Designing a minibinder against the HEPN domain-containing protein pEK499-p136

The starting design was a 64-residue, three-helix minibinder modelled against this bacterial protein. All structures and binding effects described here were computed rather than measured.

Target sequence: MYYEDLVKDFAKRTQRNLAVIRERRAAGDEVYDVTQLINSMLGLLVLPKEHYYDRIPQTPLDELRDAGWPAPVVTGEMPEPKDLRKLMALLRNSIAHCNMTFTERGGRITGVEVWNTKNGKKDGERNWTALLSLQDLESITDRFTEVILSLPSKD

Starting design: GISEFEKAILRRALEVMKEYPEAKGYFQGSLDYLESFAPDKNSIDYQMAKENLEYALKIYEENR

Co-folded model of the target and the binder:
Amino acid sequence: MYYEDLVKDFAKRTQRNLAVIRERRAAGDEVYDVTQLINSMLGLLVLPKEHYYDRIPQTPLDELRDAGWPAPVVTGEMPEPKDLRKLMALLRNSIAHCNMTFTERGGRITGVEVWNTKNGKKDGERNWTALLSLQDLESITDRFTEVILSLPSKD
Amino acid sequence: GISEFEKAILRRALEVMKEYPEAKGYFQGSLDYLESFAPDKNSIDYQMAKENLEYALKIYEENR
Repeated sequence: MYYEDLVKDFAKRTQRNLAVIRERRAAGDEVYDVTQLINSMLGLLVLPKEHYYDRIPQTPLDELRDAGWPAPVVTGEMPEPKDLRKLMALLRNSIAHCNMTFTERGGRITGVEVWNTKNGKKDGERNWTALLSLQDLESITDRFTEVILSLPSKD
Repeated sequence: GISEFEKAILRRALEVMKEYPEAKGYFQGSLDYLESFAPDKNSIDYQMAKENLEYALKIYEENR
């Protein structure tokens, strides 16, 4: 199986798994929804190699907002990303450098905080920090899987 | 409960990732904790989480 086919297959499995979890959650069941969501999001961001990111559309950020993509709370001196490709690359880079922590409220995980540092230095000054709720993560995961699945097959 | 168990999985994954600073550490740490401590290994939640993590690791290893 070609590499790009494996990435699409992971996205398709993610889509199916999250749909089952949502149905069970809606029925009132207790489910491992946070675990599945975070594993899925990390897989979707990190399993694609850097050159795969050249295939991500450069959809402008304002078009993403008009289409309903979440607007994470962003701080830092790095300019806001111009488009989807840059946004997803910043998220991937944060995770690849282990710049992530979970947020909690009332004993429950509520989201993640991810960041980049100047020149990639460990413990360096954060120049881009994003706070993402679980709802933001769920929406990004859903929408990014659709992007991956919509990409044309290899020639 | 499930909430406390999910927090434990994710914290363990972050601990492993600090020593192995690639997403592999996160996936492996999550899987190890899930397999060692899940309260119900016959549940669909357990099976889905395990399959997702194993598949992520397989893709990672095959495409290093």

The binder's first helix lay along the target's Y32 to I38 stretch and reached strand residues F102 and I109. Its second helix rested on target N39, L42 and G43, and its third followed the target helix running from Y3 to R24. Each design was compared with the parent sequence, meaning the best one up to that point.

The first replacement, L53E, changed a third-helix leucine that lay against target N39. It was predicted to be harmful, and the binder could no longer be placed reliably. Glutamate probably paid a penalty for shedding water at a site with no positive partner.

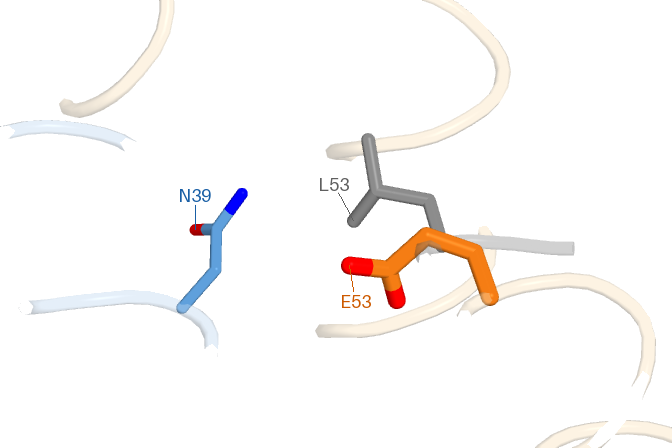
L53E beside target N39, with the old side chain gray, the new one orange and target residues blue. Here and below, any dashes link polar atoms that lie close in one sampled model; the text goes by what most predictions agree on, which may be fewer bonds.

Binder Y55 hydrogen-bonded to target D9 and covered D9, F10 and R13. With Y55R, the design ranked lower and its position became uncertain. Arginine might have paired with D9, but it also brought positive charge near R13 and removed a ring from beside F10.

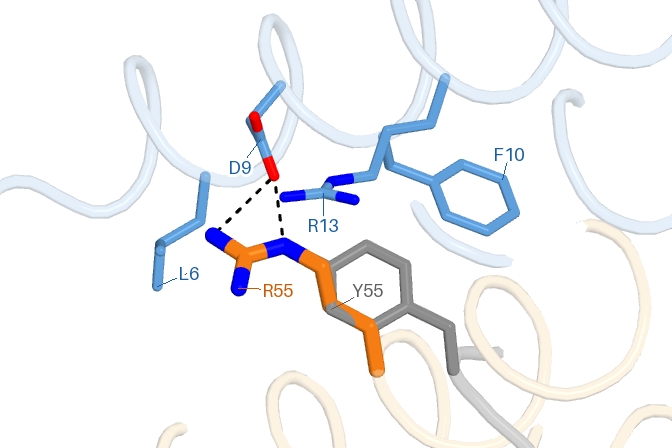
Y55R with target L6, D9, F10 and R13.

Y55W put a larger ring in place of the same tyrosine. This design underperformed in silico, leaving no dependable complex to inspect. Aromatic character alone was evidently insufficient, and tryptophan may have been too bulky.

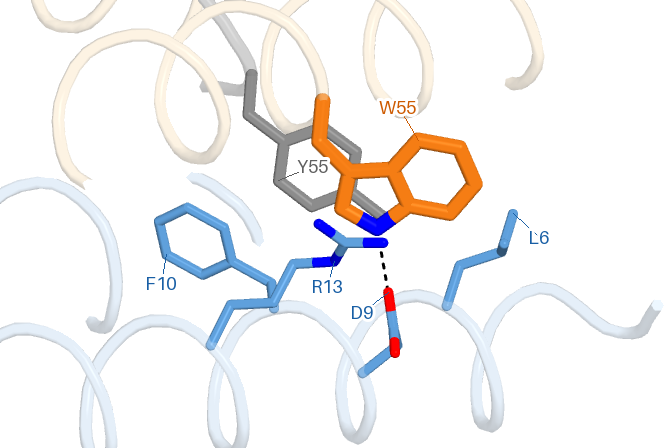
Y55W with target L6, D9, F10 and R13.

L10F, L14A, E22Y and F27L came together. Binder L10 had nestled against target I38, F102 and I109, L14 against F102, and F27 against L42 and G43, while E22 grazed C98. The combination was predicted to bind worse and had no settled placement. Reshaping several hydrophobic contacts may have spoiled the fit, but no single replacement could be blamed.

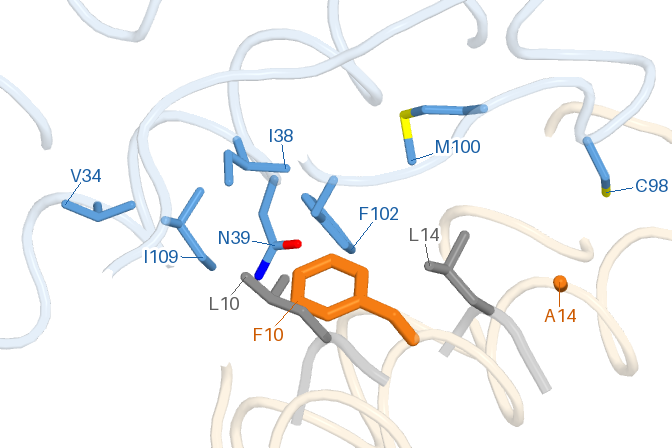
L10F and L14A near target I38, F102 and I109.

N52E and Y55I changed two binder residues touching target F10, the tyrosine also contacting D9 and R13. The pair was less likely to bind, by the model, and its arrangement was unclear. Either a charge beside F10 or the loss of a flat ring could have been responsible.

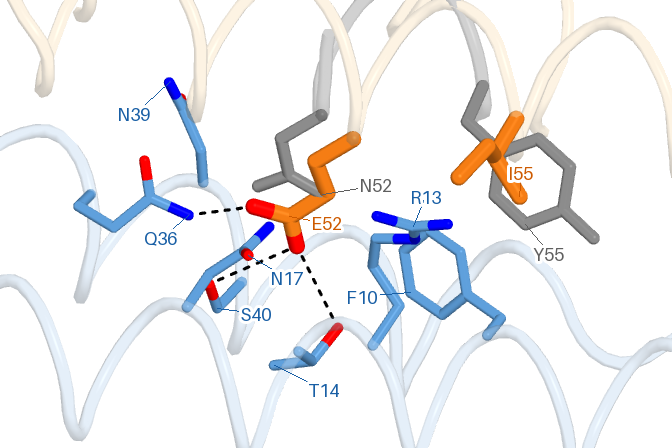
N52E and Y55I around target F10, R13 and N17.

L10Y acted alone on the binder leucine lying among target I38, F102 and I109. It ranked lower, with no trustworthy binding geometry. This greasy patch probably suited leucine better than a large ring with a polar tip.

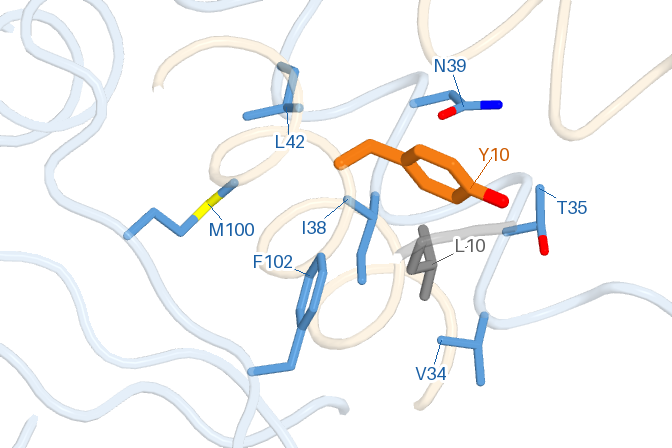
L10Y overlaid on the parent pose, near target I38, L42 and F102.

A49I enlarged a binder alanine that only brushed target Y32 and Q36, while Y55F removed the hydroxyl that bonded to target D9. This design outperformed the parent in silico, and both replacements were kept. I49 now sat against target Y32, T35 and Q36, and F55 still covered D9, F10 and R13. Filling space at 49 may have helped, although the two effects were not separated. The hydrogen bond appeared dispensable in this combination.

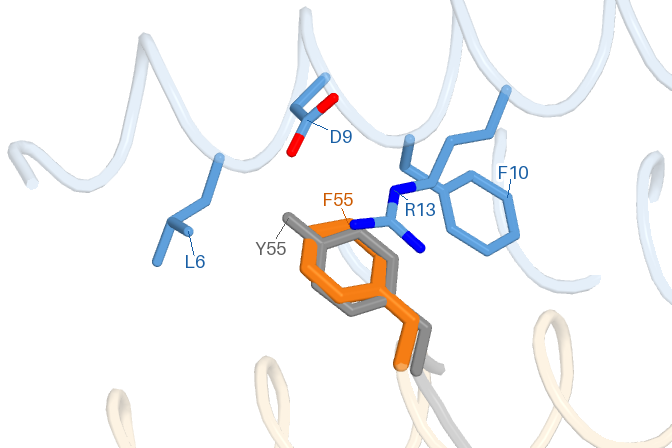
Y55F with target L6, D9, F10 and R13.

M48L altered the binder methionine touching target N17, V20, I21 and Q36. It was predicted to be helpful and joined the parent sequence. Leucine retained N17, V20 and I21, and binder E51 gained a salt bridge to target R13. A less flexible hydrophobic side chain may have seated the third helix better.

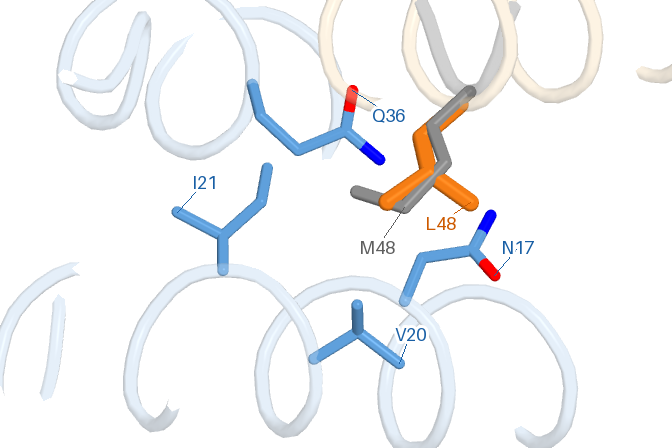
M48L among target N17, V20, I21 and Q36.

I9K put a charge on the binder's first helix, where isoleucine met target T35. The design ranked far lower and could not be positioned with confidence. Lysine probably lost a snug nonpolar contact, and nearby target D33 did not appear to compensate.

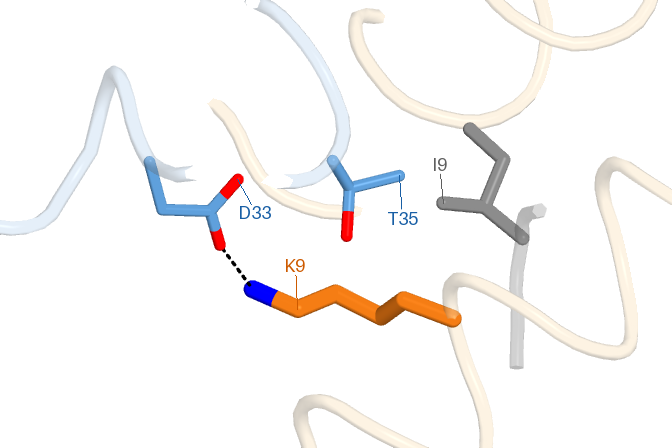
I9K near target D33 and T35.

The next design combined E6Q and L48Q. Binder E6, though close to acidic target D33, hydrogen-bonded to T35 and to the backbone of V34 and T35. Binder L48 covered target N17, V20 and I21. Predicted binding was much worse, with no clear pose. Glutamine could have weakened the backbone bonds at 6, the hydrophobic contact at 48, or both.

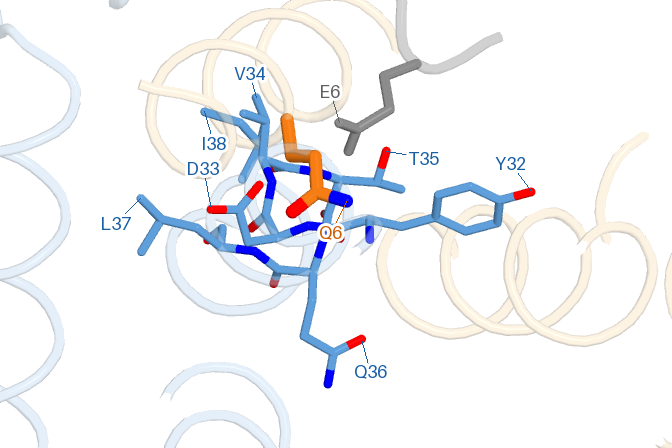
E6Q overlaid on the parent pose, near target D33, V34 and T35.

L48M restored methionine against target N17, V20 and I21, while I49R replaced the isoleucine on target Y32, T35 and Q36. This design was far less likely to bind, by the model, and its placement was unresolved. An earlier parent had accommodated methionine, so arginine was the stronger suspect, probably being too long and charged for this site.

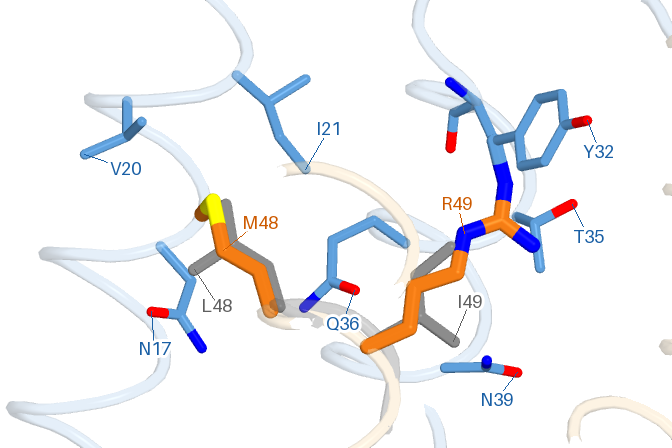
I49R and L48M near target V20, I21, Y32, T35 and Q36.

S3Y, E6D, L10K and E51R were tried together. Binder S3 skimmed target G107 and R108, E6 bonded to V34 and T35, L10 occupied the patch around I38 and F102, and E51 paired with R13. The set was predicted to be very harmful and yielded no reliable geometry. Shortened reach at 6, buried charge at 10 and repulsion at 51 were all plausible causes.

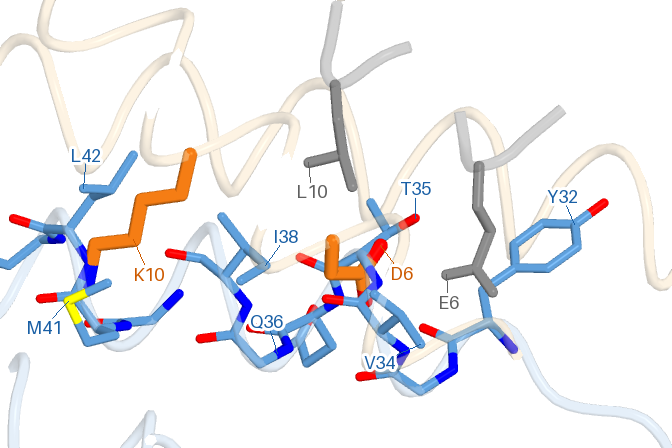
E6D and L10K overlaid on the parent pose, near target V34, T35 and I38.

D45S replaced a binder aspartate that formed a salt bridge with target R24, touched V31 and Y32, and bonded to the Y32 backbone. The design was predicted to bind better and became the parent sequence. Serine gave up the salt bridge but kept the rest. Binder S30 gained a hydrogen bond to target N39, I44 reached V20, and L48 made a backbone-mediated bond with Q36. A smaller, neutral residue may have let the helix settle more comfortably.

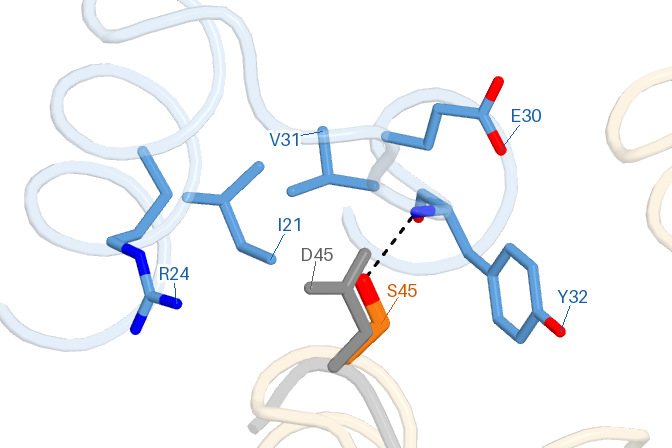
D45S near target R24, V31 and Y32.

K58E reversed the charge of a third-helix binder residue with no lasting target contact. The design ranked about level with the parent and was not adopted. Glutamate also stayed clear of the target, which probably explains the tolerance, although some contacts with target V31 and L47 disappeared.

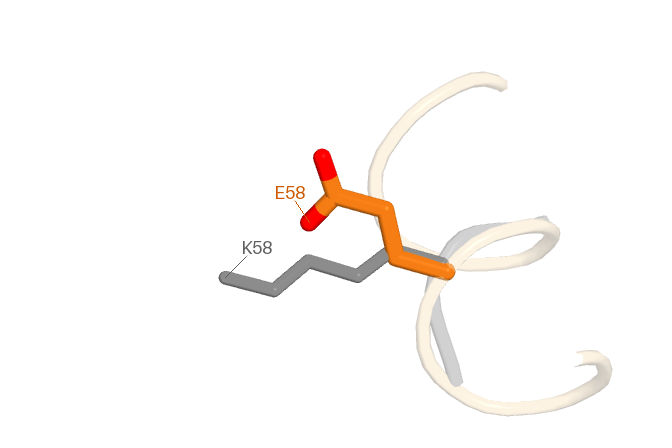
K58E, with no target residue close enough to draw.

V16A, M17S, Y20L and E62K formed another set. Binder M17 lay against target I95 and C98, E62 grazed L6, and V16 and Y20 made no consistent contact. The design ranked higher, and all four were carried forward. S17 only skimmed target C98, K62 rested on L6, and A16 and L20 stayed off the target. Binder E22 gained a salt bridge to target R92, while some first-helix contacts loosened. The loop around E22 may have shifted favorably, but no replacement could be credited individually.

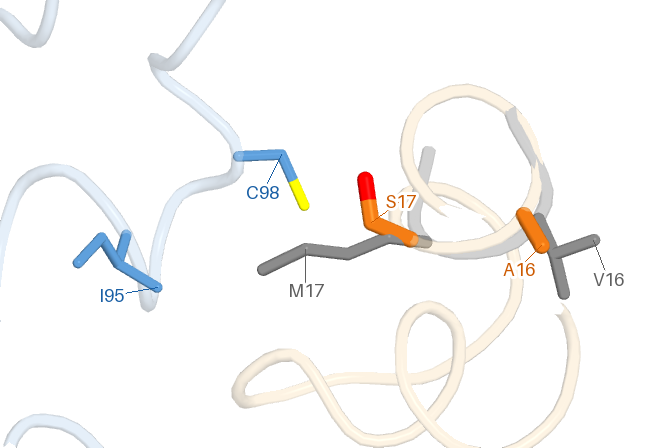
M17S and V16A near target I95 and C98.

F5A removed the binder ring lying against target Y32. The design underperformed by a wide margin in silico. Alanine still touched Y32, but binder P39 lost its contact there, and a regained salt bridge between binder K7 and target E104 did not compensate. A methyl group probably could not supply the broad surface that phenylalanine offered.

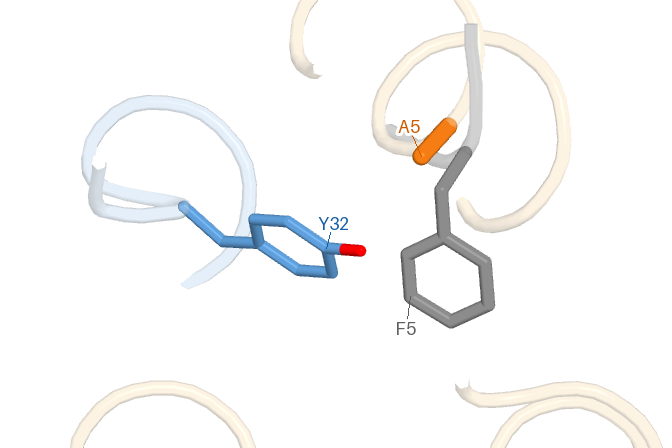
F5A beside target Y32.

I9K returned alongside L14F. Binder I9 now only brushed target T35, while L14 sat against M100 and F102. The pair was predicted to bind far worse, with no convincing placement. Because I9K had already been damaging alone, this said little about phenylalanine at 14.

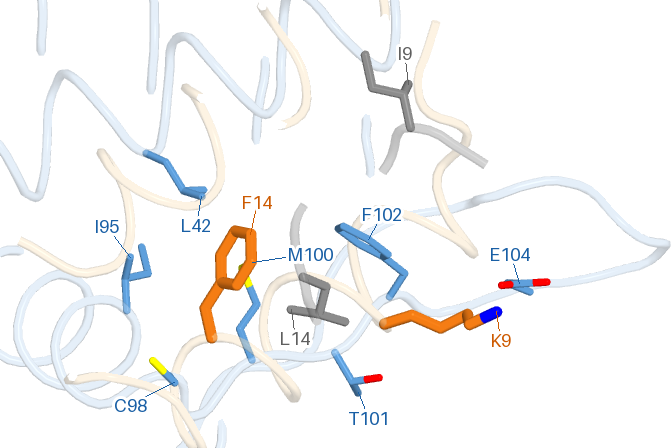
L14F and I9K overlaid on the parent pose, with target M100 and F102.

S45G removed the binder serine side chain that touched target Y32 and bonded to its backbone. It was predicted to be harmless but offered no clear gain, so serine stayed. Glycine lost the bond and only grazed target V31 and Y32. This suggested that serine's earlier advantage came more from removing aspartate than from its hydroxyl.

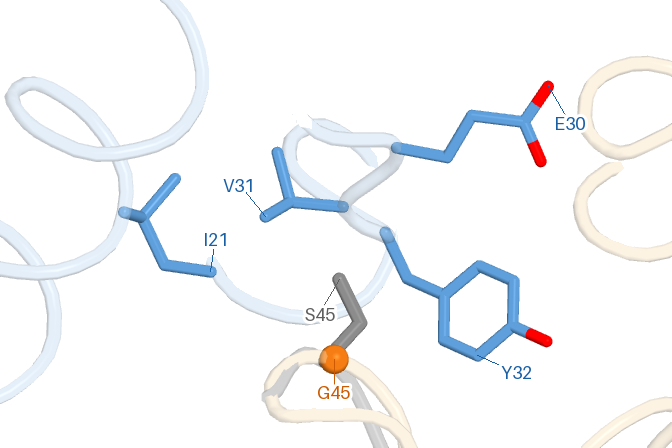
S45G near target V31 and Y32.

The best design carried V16A, M17S, Y20L, D45S, M48L, A49I, Y55F and E62K. It ranked far higher than the start, with a confidently predicted interface.

Final design: GISEFEKAILRRALEASKELPEAKGYFQGSLDYLESFAPDKNSISYQLIKENLEFALKIYEKNR

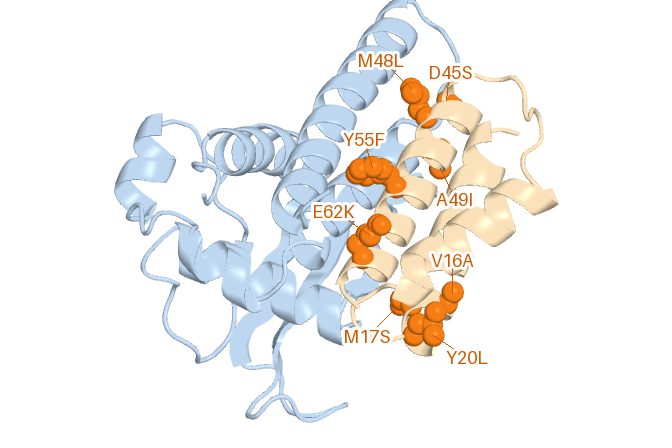
The final complex, with the target pale blue, the binder pale orange and side chains that differ from the start as orange spheres.

Overall, the predictions favored closely fitted nonpolar side chains. On the binder's first helix, that meant a ring at 5 against target Y32, isoleucine at 9 near T35, and leucine at 10 against I38, F102 and I109. On the third, it meant leucine at 48 against target V20 and I21, and leucine at 53. Isoleucine at 49 by target Y32 and Q36 and phenylalanine at 55 over F10 were favored as a pair. Position 45 did best small and neutral, even without the salt bridge to target R24.

Binder E6 on the target's V34 and T35 backbone, L14 on F102, F27 on L42 and E51 beside R13 seemed worth preserving, although none was tested alone. The predictions argued against lysine at 9, glutamate at 53, probably arginine at 49, rings at 10, alanine at 5, and arginine or tryptophan at 55. Charge appeared easier to vary away from the interface, as at binder position 58.